Redesigning a helical minibinder against ureidoglycolate lyase

The surface covered by this binder is built mostly from loops of ureidoglycolate lyase, here a sequence from Eubacteriales; the enzyme splits ureidoglycolate into glyoxylate and urea. The site is chemically mixed. Asp13 supplies negative charge and Arg19 positive charge, while Met42, Met43 and Pro44 form a greasy patch beside Asp41. Further along lie polar Ser72 and Asn73, then the loop from His117 to Val120. All structures here are computed, and the effects described are probable but untested predictions of a model.

Target sequence: MKKLMVKNILDSDFSVYGRCVNLLSPSSPCIGEKPIRFYRDMMPLGGNETLSLSVTAVEPMKMIVDVLEFHSNTGECFLSLDGDTCICVGAATADPYPQAETLEAFFVPSGTAVYIHPGVWHYAPYPAGEHPIHSLVMLPQRTYANDCYKCELKADEVMELEI

The binder is a 90-residue minibinder that meets this surface with its second and third helices. In the starting model, helix 2 placed Tyr23 on the Met42 patch and Glu26 and Asp30 beside the target's Arg19. Helix 3 set Tyr50 against Val16 and the His117 loop, and Lys58 against Asp13. Below, "the template" means the best design so far.

Starting binder sequence: MRRKAEKAFEDFLDAIENGEDDYTVETRLDDLIHAMQALGASPAAIGAVYKLYAKLDKMSPEELEEFFRKIRSRRAKRRYVRRVLRELGL

Predicted starting complex, target first:
């Protein structure tokens, strides 16, 4: 089985796949002073459709990547509420199958919000540790039903993420 | 509709050329992607714009100066964006 080495998303060039911000160490312009500080406009979320709030709950598991998906009309914002995660992403493709050489894996520290560009291949975040995680997801209403394109990887292209 | 995509593309390039902050550049990118989607852009066409952004984001100040030297004027920038959109099937 192929292995993908995980890179820290905050130390990587993520721009082909999306954007990310560390919400626990904000650096955007600040309104106010201690004890109440508002850091405005940290990351745009794209789109102008009504968003739904959802959660992806993931039990500890072997980080096997055998399915990827994309949304063509929206980006996706997610944030783990309760633990570090790992993700696999792939550059947008013309065919409904990801390009293996563009697949990269990232370690996403808890408190880091991630926005995935429309068309970019992705899937659920995997717990990086031994505890379940709950990842907040922001997507337009009913994206799972009307704008979700899943692909099962060929057996020889299935990968395992490695920290 | 095409004019909106051309304008959004010019605004995106302007933001990069002017050294605007990441939030502003990313907002212009989202506006461009939105306008391209309204023209029926394929995922591949949109992906090409992400690749362009990633390339420009990695450039040194000297490399950016060279890239923008040929498209600094409004007329040249408009001509460039029209050509790129056409090459992407739009």
């Amino acid at each position: 089985m192929k292995k993908l080495m995980v890179k820290n998303i905050l130390d990587s060039d993520f721009s082909v796949y999306g954007r990310c911000v560390n919400l626990l160490s904000p650096s955007s312009p600040c309104i106010g002073e201690k004890p109440i500080r508002f850091y405005r406009d940290m990351m745009p979320l794209g789109g102008n459709e009504t968003l739904s709030l959802s959660v992806t709950a993931v039990e500890p598991m072997k980080m096997i990547v055998d399915v990827l998906e994309f949304h063509s009309n929206t980006g996706e914002c997610f944030l783990s509420l309760d633990g570090d995660t790992c993700i696999c992403v792939g550059a947008a493709t013309a065919d409904p199958y990801p390009q293996a050489e563009t697949l990269e894996a990232f370690f996403v520290p808890s408190g880091t919000a991630v926005y995935i560009h429309p068309g970019v291949w992705h899937y659920a975040p995997y717990p990086a540790g031994e505890h379940p995680i709950h990842s907040l997801v922001m997507l337009p209403q009913r994206t799972y039903a009307n704008d979700c394109y899943k692909c099962e990887l060929k057996a020889d292209e299935v990968m395992e993420l490695e920290i | 509709m095409r004019r909106k995509a051309e304008k959004a593309f010019e605004d995106f390039l302007d933001a990069i050329e002017n050294g605007e902050d990441d939030y502003t550049v990313e907002t212009r990118l989202d506006d461009l992607i939105h306008a391209m989607q309204a023209l029926g852009a394929s995922p591949a066409a949109i992906g090409a714009v992400y690749k362009l952004y990633a390339k420009l984001d990695k450039m040194s100040p000297e490399e950016l100066e060279e890239f923008f030297r040929k498209i600094r004027s409004r007329r040249a920038k408009r001509r460039y964006v029209r050509r790129v959109l056409r090459e992407l099937g739009l």

1. The first variant carried two substitutions, p.Tyr23Phe in helix 2 and p.Asp57Arg in helix 3. Tyr23 had rested on the target's Asp41, Met42, Met43 and Pro44, whereas Asp57 sat near Asp13, a residue of the same charge. The complex formed by the target and the binder bearing both substitutions was predicted to be tighter than with the template, and both were carried forward. Phe23 kept its contacts except the one with Met42, Arg57 only grazed Asp13 and Ser15, and Glu26 lost a backbone hydrogen bond to Arg19. Removing the repulsion between Asp57 and Asp13 is a plausible reason for the gain, though the pair was not separated here.

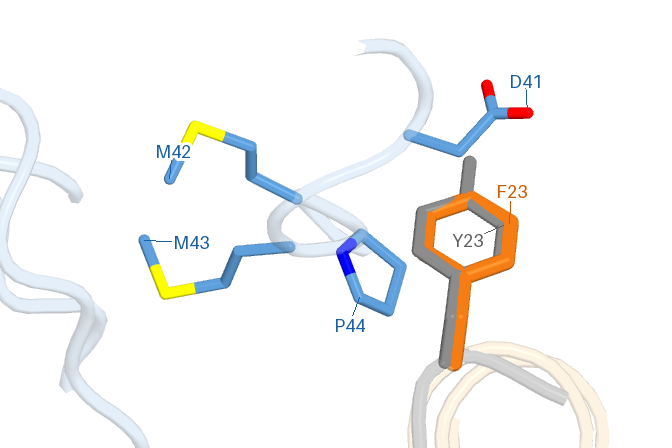
Close-up of p.Tyr23Phe, with the old side chain in gray, the new one in orange and the target's Asp41, Met42, Met43 and Pro44 in blue. In every panel, a dashed line is a polar contact in that particular model; the text follows the consensus of the predictions, so the two can differ.

2. The second variant restored the hydroxyl at position 23 through p.Phe23Tyr, leaving Arg57 in place. Phe23 had been lying against Asp41, Met43 and Pro44 of the target. The predicted effect on binding was null, and the template stayed as it was. Tyr23 made the same three contacts, which suggests that the aromatic ring matters here more than the hydroxyl. It also makes Arg57 the likelier source of the earlier gain.

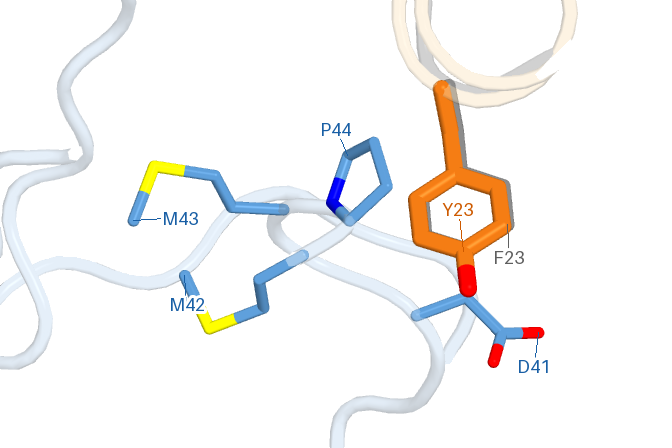
Close-up of p.Phe23Tyr beside the target's Asp41, Met42, Met43 and Pro44.

3. The third variant combined p.Phe23Leu with p.Asp30Ser, both in helix 2. Phe23 held the contacts just described; Asp30 formed a salt bridge with the target's Arg19 and a hydrogen bond to the backbone of Gly46. The predicted consequence of the pair was severely weakened binding, and neither substitution was kept. The model could not place either new side chain reliably against the target. Losing an aromatic ring and a negative charge together may explain this, but the two losses cannot be weighed separately.

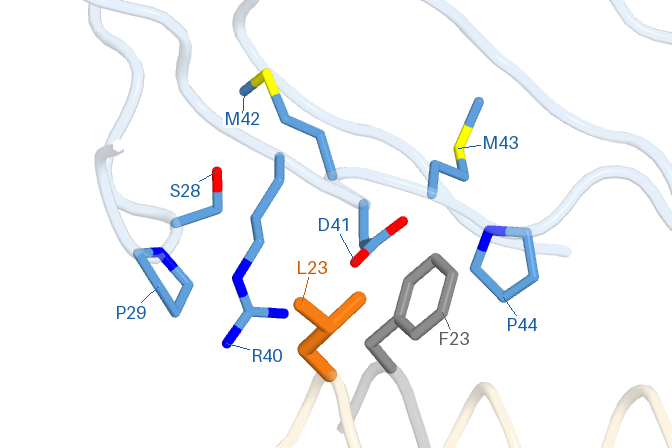
Close-up of p.Phe23Leu, with Asp41, Met42, Met43 and Pro44 among the target residues drawn.

4. The fourth variant joined p.Arg28Lys to p.Gln37Arg, again in helix 2. Arg28 had no steady contact with the target, while Gln37 made a hydrogen bond to the backbone of Ser72 and lay against Asn73. The model predicted that the pair would leave the interface with the target intact, and the template was retained. Lys28 also stayed clear of the target, and Arg37 made only slight contact with Ser72 and Asn73. The Gln37 hydrogen bond therefore seems to contribute little to the predicted affinity.

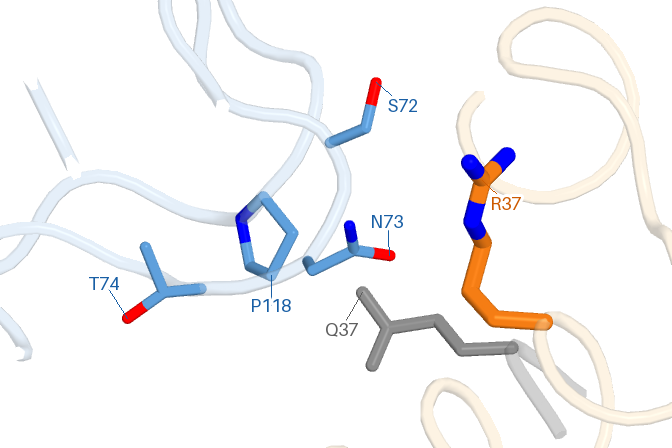
Close-up of p.Gln37Arg near the target's Ser72, Asn73, Thr74 and Pro118.

5. The fifth variant bore p.Glu26Leu. Glu26, in helix 2, formed a salt bridge with the target's Arg19 and also touched Pro44. Set against the template, this variant was predicted to be a weaker binder of the target, and it was dropped. Leu26 still touched Arg19 and Pro44, but without a charge to offer. Elsewhere, Arg57 gained a salt bridge with Asp13 and Ala54 a contact with Ser15, while Tyr50 lost its contacts with Val16 and Val120 and its hydrogen bond to the backbone of Pro118. The losses at Tyr50 may account for the decline.

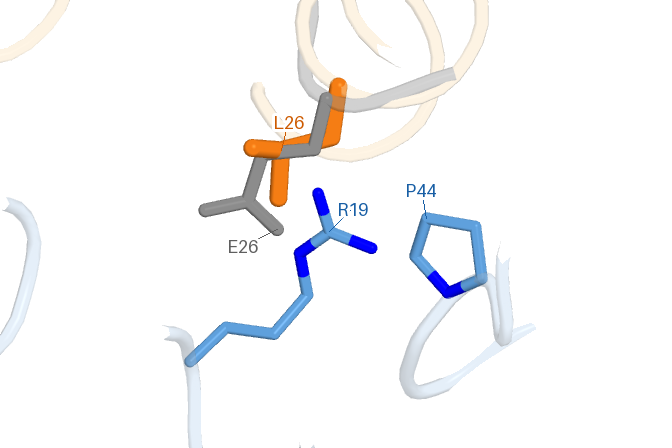
Close-up of p.Glu26Leu beside the target's Arg19 and Pro44.

6. The sixth variant tested p.Gln37Arg alone. In the template, Gln37 made its hydrogen bond to the backbone of Ser72 and rested on Asn73. The complex with the target was predicted to be no different in strength from the template's, so Gln37 stayed. Arg37 kept the hydrogen bond to the Ser72 backbone and added one to Asn73. Both side chains are polar, which probably suits this polar edge of the site equally well.

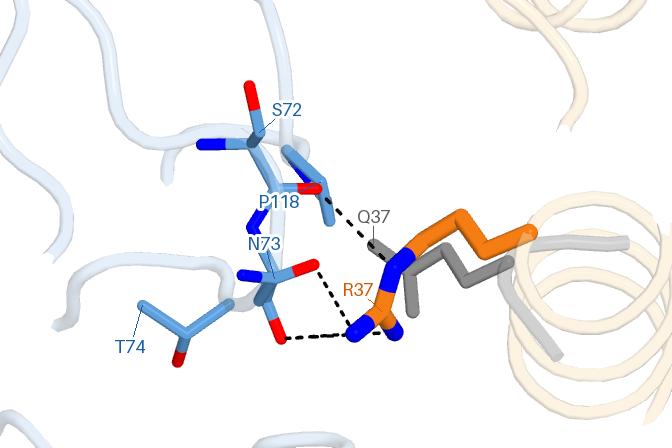
Close-up of p.Gln37Arg with the target's Ser72, Asn73, Thr74 and Pro118.

7. The seventh variant introduced p.Ala54Lys in helix 3, where the small Ala54 sat against the target's Val16. The predicted effect on binding was strongly unfavorable, and the substitution was rejected. Lys54 still touched Val16, but the neighboring Lys58 lost both its contact and its salt bridge with Asp13. A long, charged side chain probably fits poorly at a spot occupied by a methyl group.

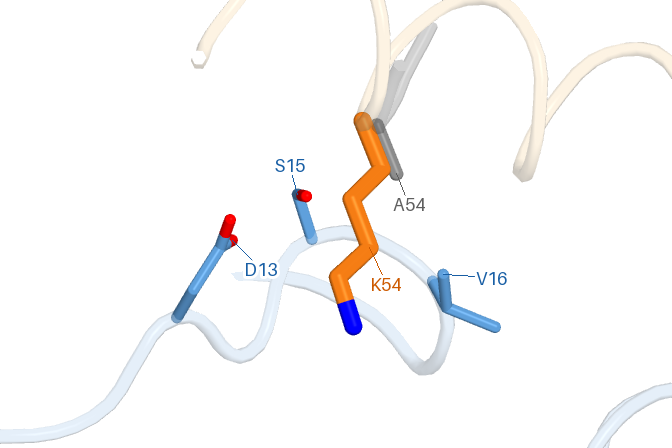
Close-up of p.Ala54Lys beside the target's Asp13, Ser15 and Val16.

8. The eighth variant isolated p.Arg28Lys, at a helix 2 position without steady target contact. The predicted consequence was preserved binding, and the template did not change. Lys28 made no steady contact either. With the positive charge retained and the target out of reach, little difference would be expected.

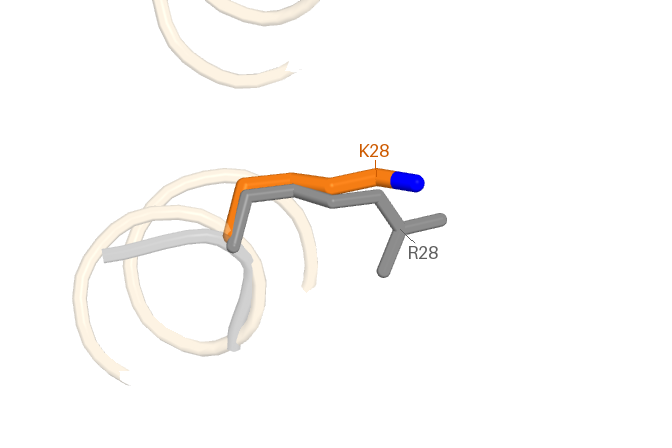
Close-up of p.Arg28Lys, where no target residue is near enough to be drawn.

9. The ninth variant reversed the charge at the same position with p.Arg28Glu, again replacing a residue that did not engage the target. The model predicted that the interface would remain intact, and Arg28 was kept. Glu28 found no steady partner, although Ala54 gained a contact with Ser15. The position is probably too remote for its charge to matter much.

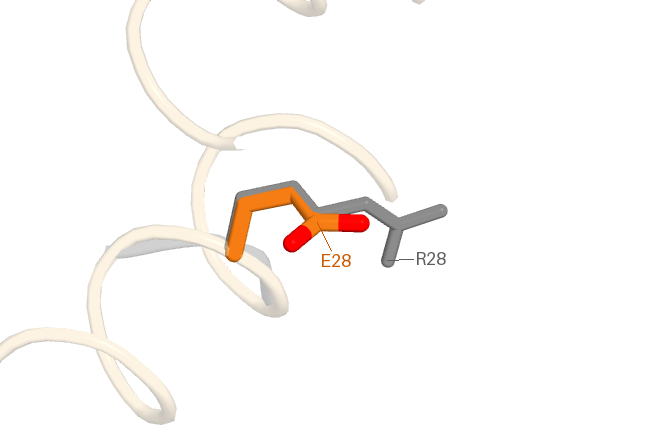
Close-up of p.Arg28Glu, where no target residue is near enough to be drawn.

10. The tenth variant carried p.Ile46Trp in helix 3. Ile46 had only brushed the target's Pro118. Set against the template, the variant was predicted to be a stronger binder of the target, and Trp46 was carried forward. The new side chain lay against Ser72, Pro118 and Gly119. Its larger aromatic surface likely covers ground that isoleucine left exposed.

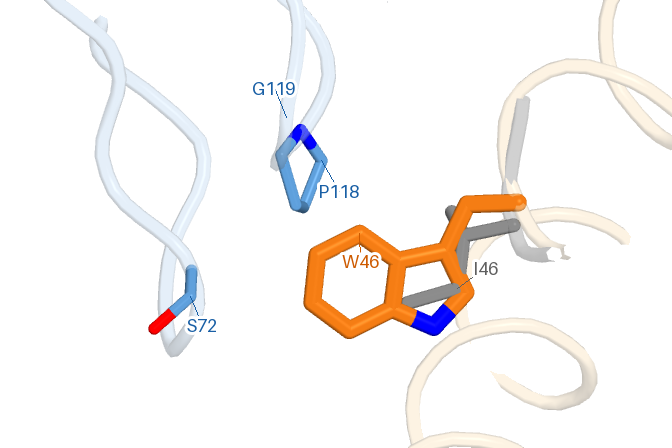
Close-up of p.Ile46Trp with the target's Ser72, Pro118 and Gly119.

11. The eleventh variant paired p.Tyr50Arg with p.Ala54Val in helix 3. Tyr50 touched Val16, His117, Pro118 and Val120 of the target and made a hydrogen bond to the backbone of Pro118; Ala54 sat against Ser15 and Val16. The complex was predicted to be far looser than the template's, and both substitutions were discarded. Neither new side chain could be positioned with confidence. Replacing an aromatic ring with a charged chain in a partly greasy pocket may be to blame, but the share due to Val54 is unknown.

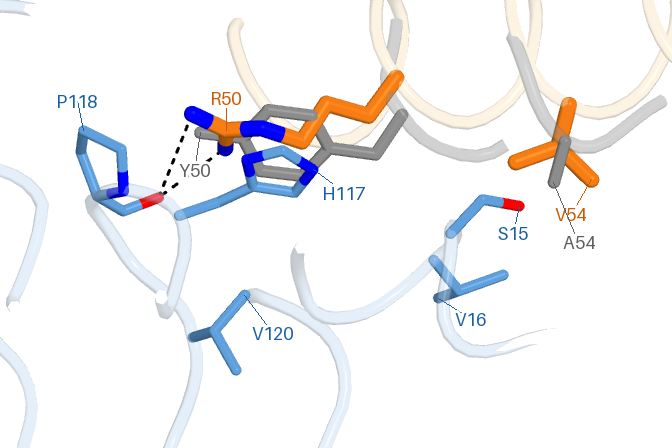
Close-up of p.Tyr50Arg and p.Ala54Val near the target's Ser15, Val16, His117, Pro118 and Val120.

12. The twelfth variant made the modest change p.Thr27Ser in helix 2, where Thr27 had only slight contact with the target's Pro44. The predicted effect on binding was null, and Thr27 remained. Ser27 touched Pro44 just as lightly, while Ala54 lost its contact with Val16. Removing one methyl group at the margin of the interface would be expected to cost little.

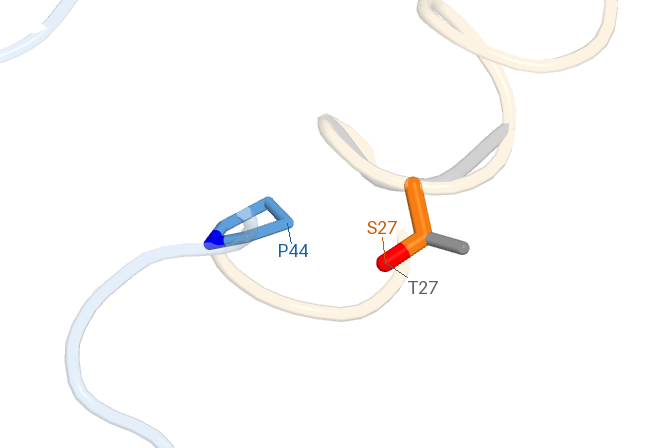
Close-up of p.Thr27Ser beside the target's Pro44.

13. The thirteenth variant replaced the acidic residue at position 26 through p.Glu26Pro. Glu26 contacted the target's Arg19 and Pro44 and formed a salt bridge with Arg19. The predicted consequence was preserved binding, so the template was left alone. Pro26 kept both contacts but, being uncharged, could not keep the salt bridge. That salt bridge therefore seems dispensable in the model.

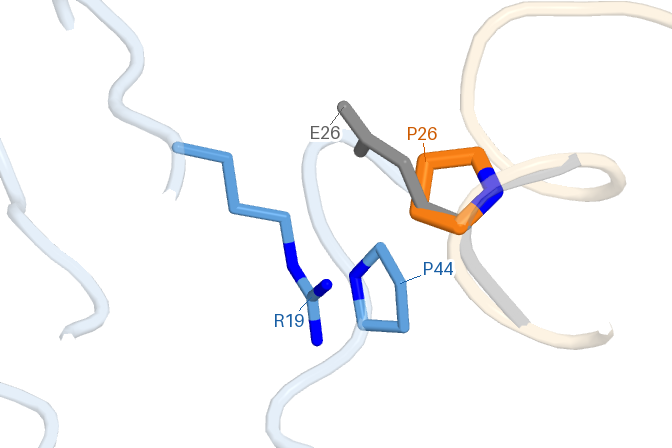
Close-up of p.Glu26Pro beside the target's Arg19 and Pro44.

14. The fourteenth variant combined p.Phe23Trp in helix 2 with p.Ala44Pro in helix 3. Phe23 touched the target's Asp41, Met43 and Pro44, and Ala44 touched Ala94. The model predicted a much weaker interface with the target, and neither substitution was adopted. Yet Trp23 preserved all three contacts, and Pro44 of the binder added Thr93 to Ala94. The contacts do not explain the result, nor do they show which substitution was responsible.

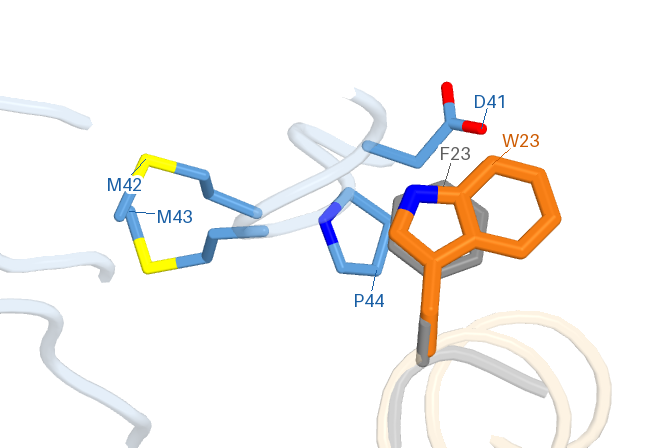
Close-up of p.Phe23Trp with the target's Asp41, Met42, Met43 and Pro44.

15. The fifteenth variant joined p.Asp30Leu in helix 2 to p.Arg57Lys in helix 3. Asp30 formed a salt bridge with the target's Arg19 and lay against Gly46; Arg57 only skimmed Asp13 and Ser15. Set against the template, the variant was predicted to be a weaker binder of the target, and it was set aside. Leu30 turned to Pro44 and Tyr115, and Lys57 came near Arg19, which has the same charge. Loss of the negative charge facing Arg19 may have contributed, though the two effects remain entangled.

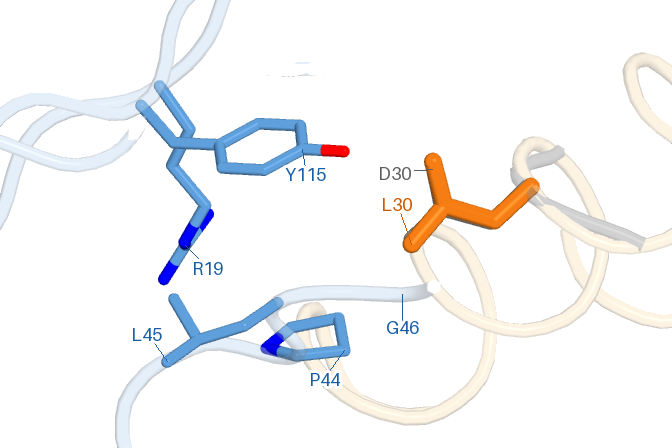
Close-up of p.Asp30Leu, with Arg19, Pro44, Leu45, Gly46 and Tyr115 of the target drawn.

The best design overall was therefore the template established by the tenth variant, which carries Phe23, Trp46 and Arg57. It was predicted to bind far better than the starting design.

Final binder sequence: MRRKAEKAFEDFLDAIENGEDDFTVETRLDDLIHAMQALGASPAAWGAVYKLYAKLRKMSPEELEEFFRKIRSRRAKRRYVRRVLRELGL

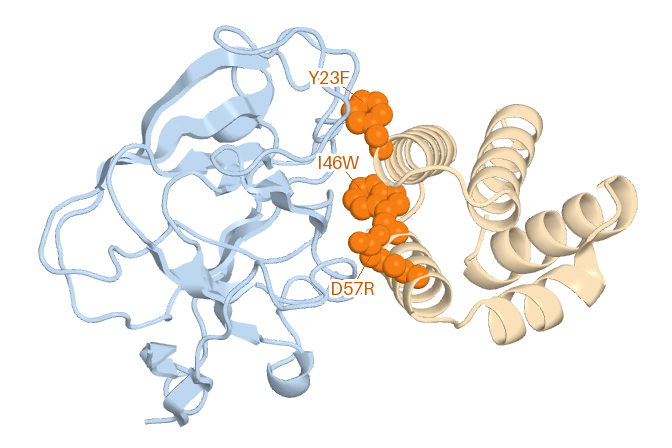
The whole final complex, with the target in pale blue, the binder in pale orange and the side chains that differ from the start as orange spheres.

What this target wants, as far as the predictions go, is a binder that matches its mixed surface patch by patch. Position 23 favors an aromatic ring against Asp41, Met43 and Pro44: Phe and Tyr were equivalent, while Leu and Trp appeared only in pairs that failed in the model. Position 46 favors a broad aromatic side chain over Ser72, Pro118 and Gly119. Tyr50 appears to anchor the Val16 and His117 loops, although its replacement was tested only alongside a change at position 54. Position 54 itself is best kept small, since Lys alone was predicted to be very costly.

Charge calls for more care. An acidic residue at position 30 suits Arg19, and both variants lacking it were predicted to be weaker, each with a second substitution present. At position 26, Leu was unfavorable but Pro was neutral, so a salt bridge there does not look essential. Near Asp13, the predictions favor avoiding another negative charge; Arg57 seems preferable to Asp57, and Lys58 supplies a salt bridge, though it was never varied. Position 37 accepts either polar side chain tried, and positions 27 and 28 tolerated every change made, which leaves them free for other design needs.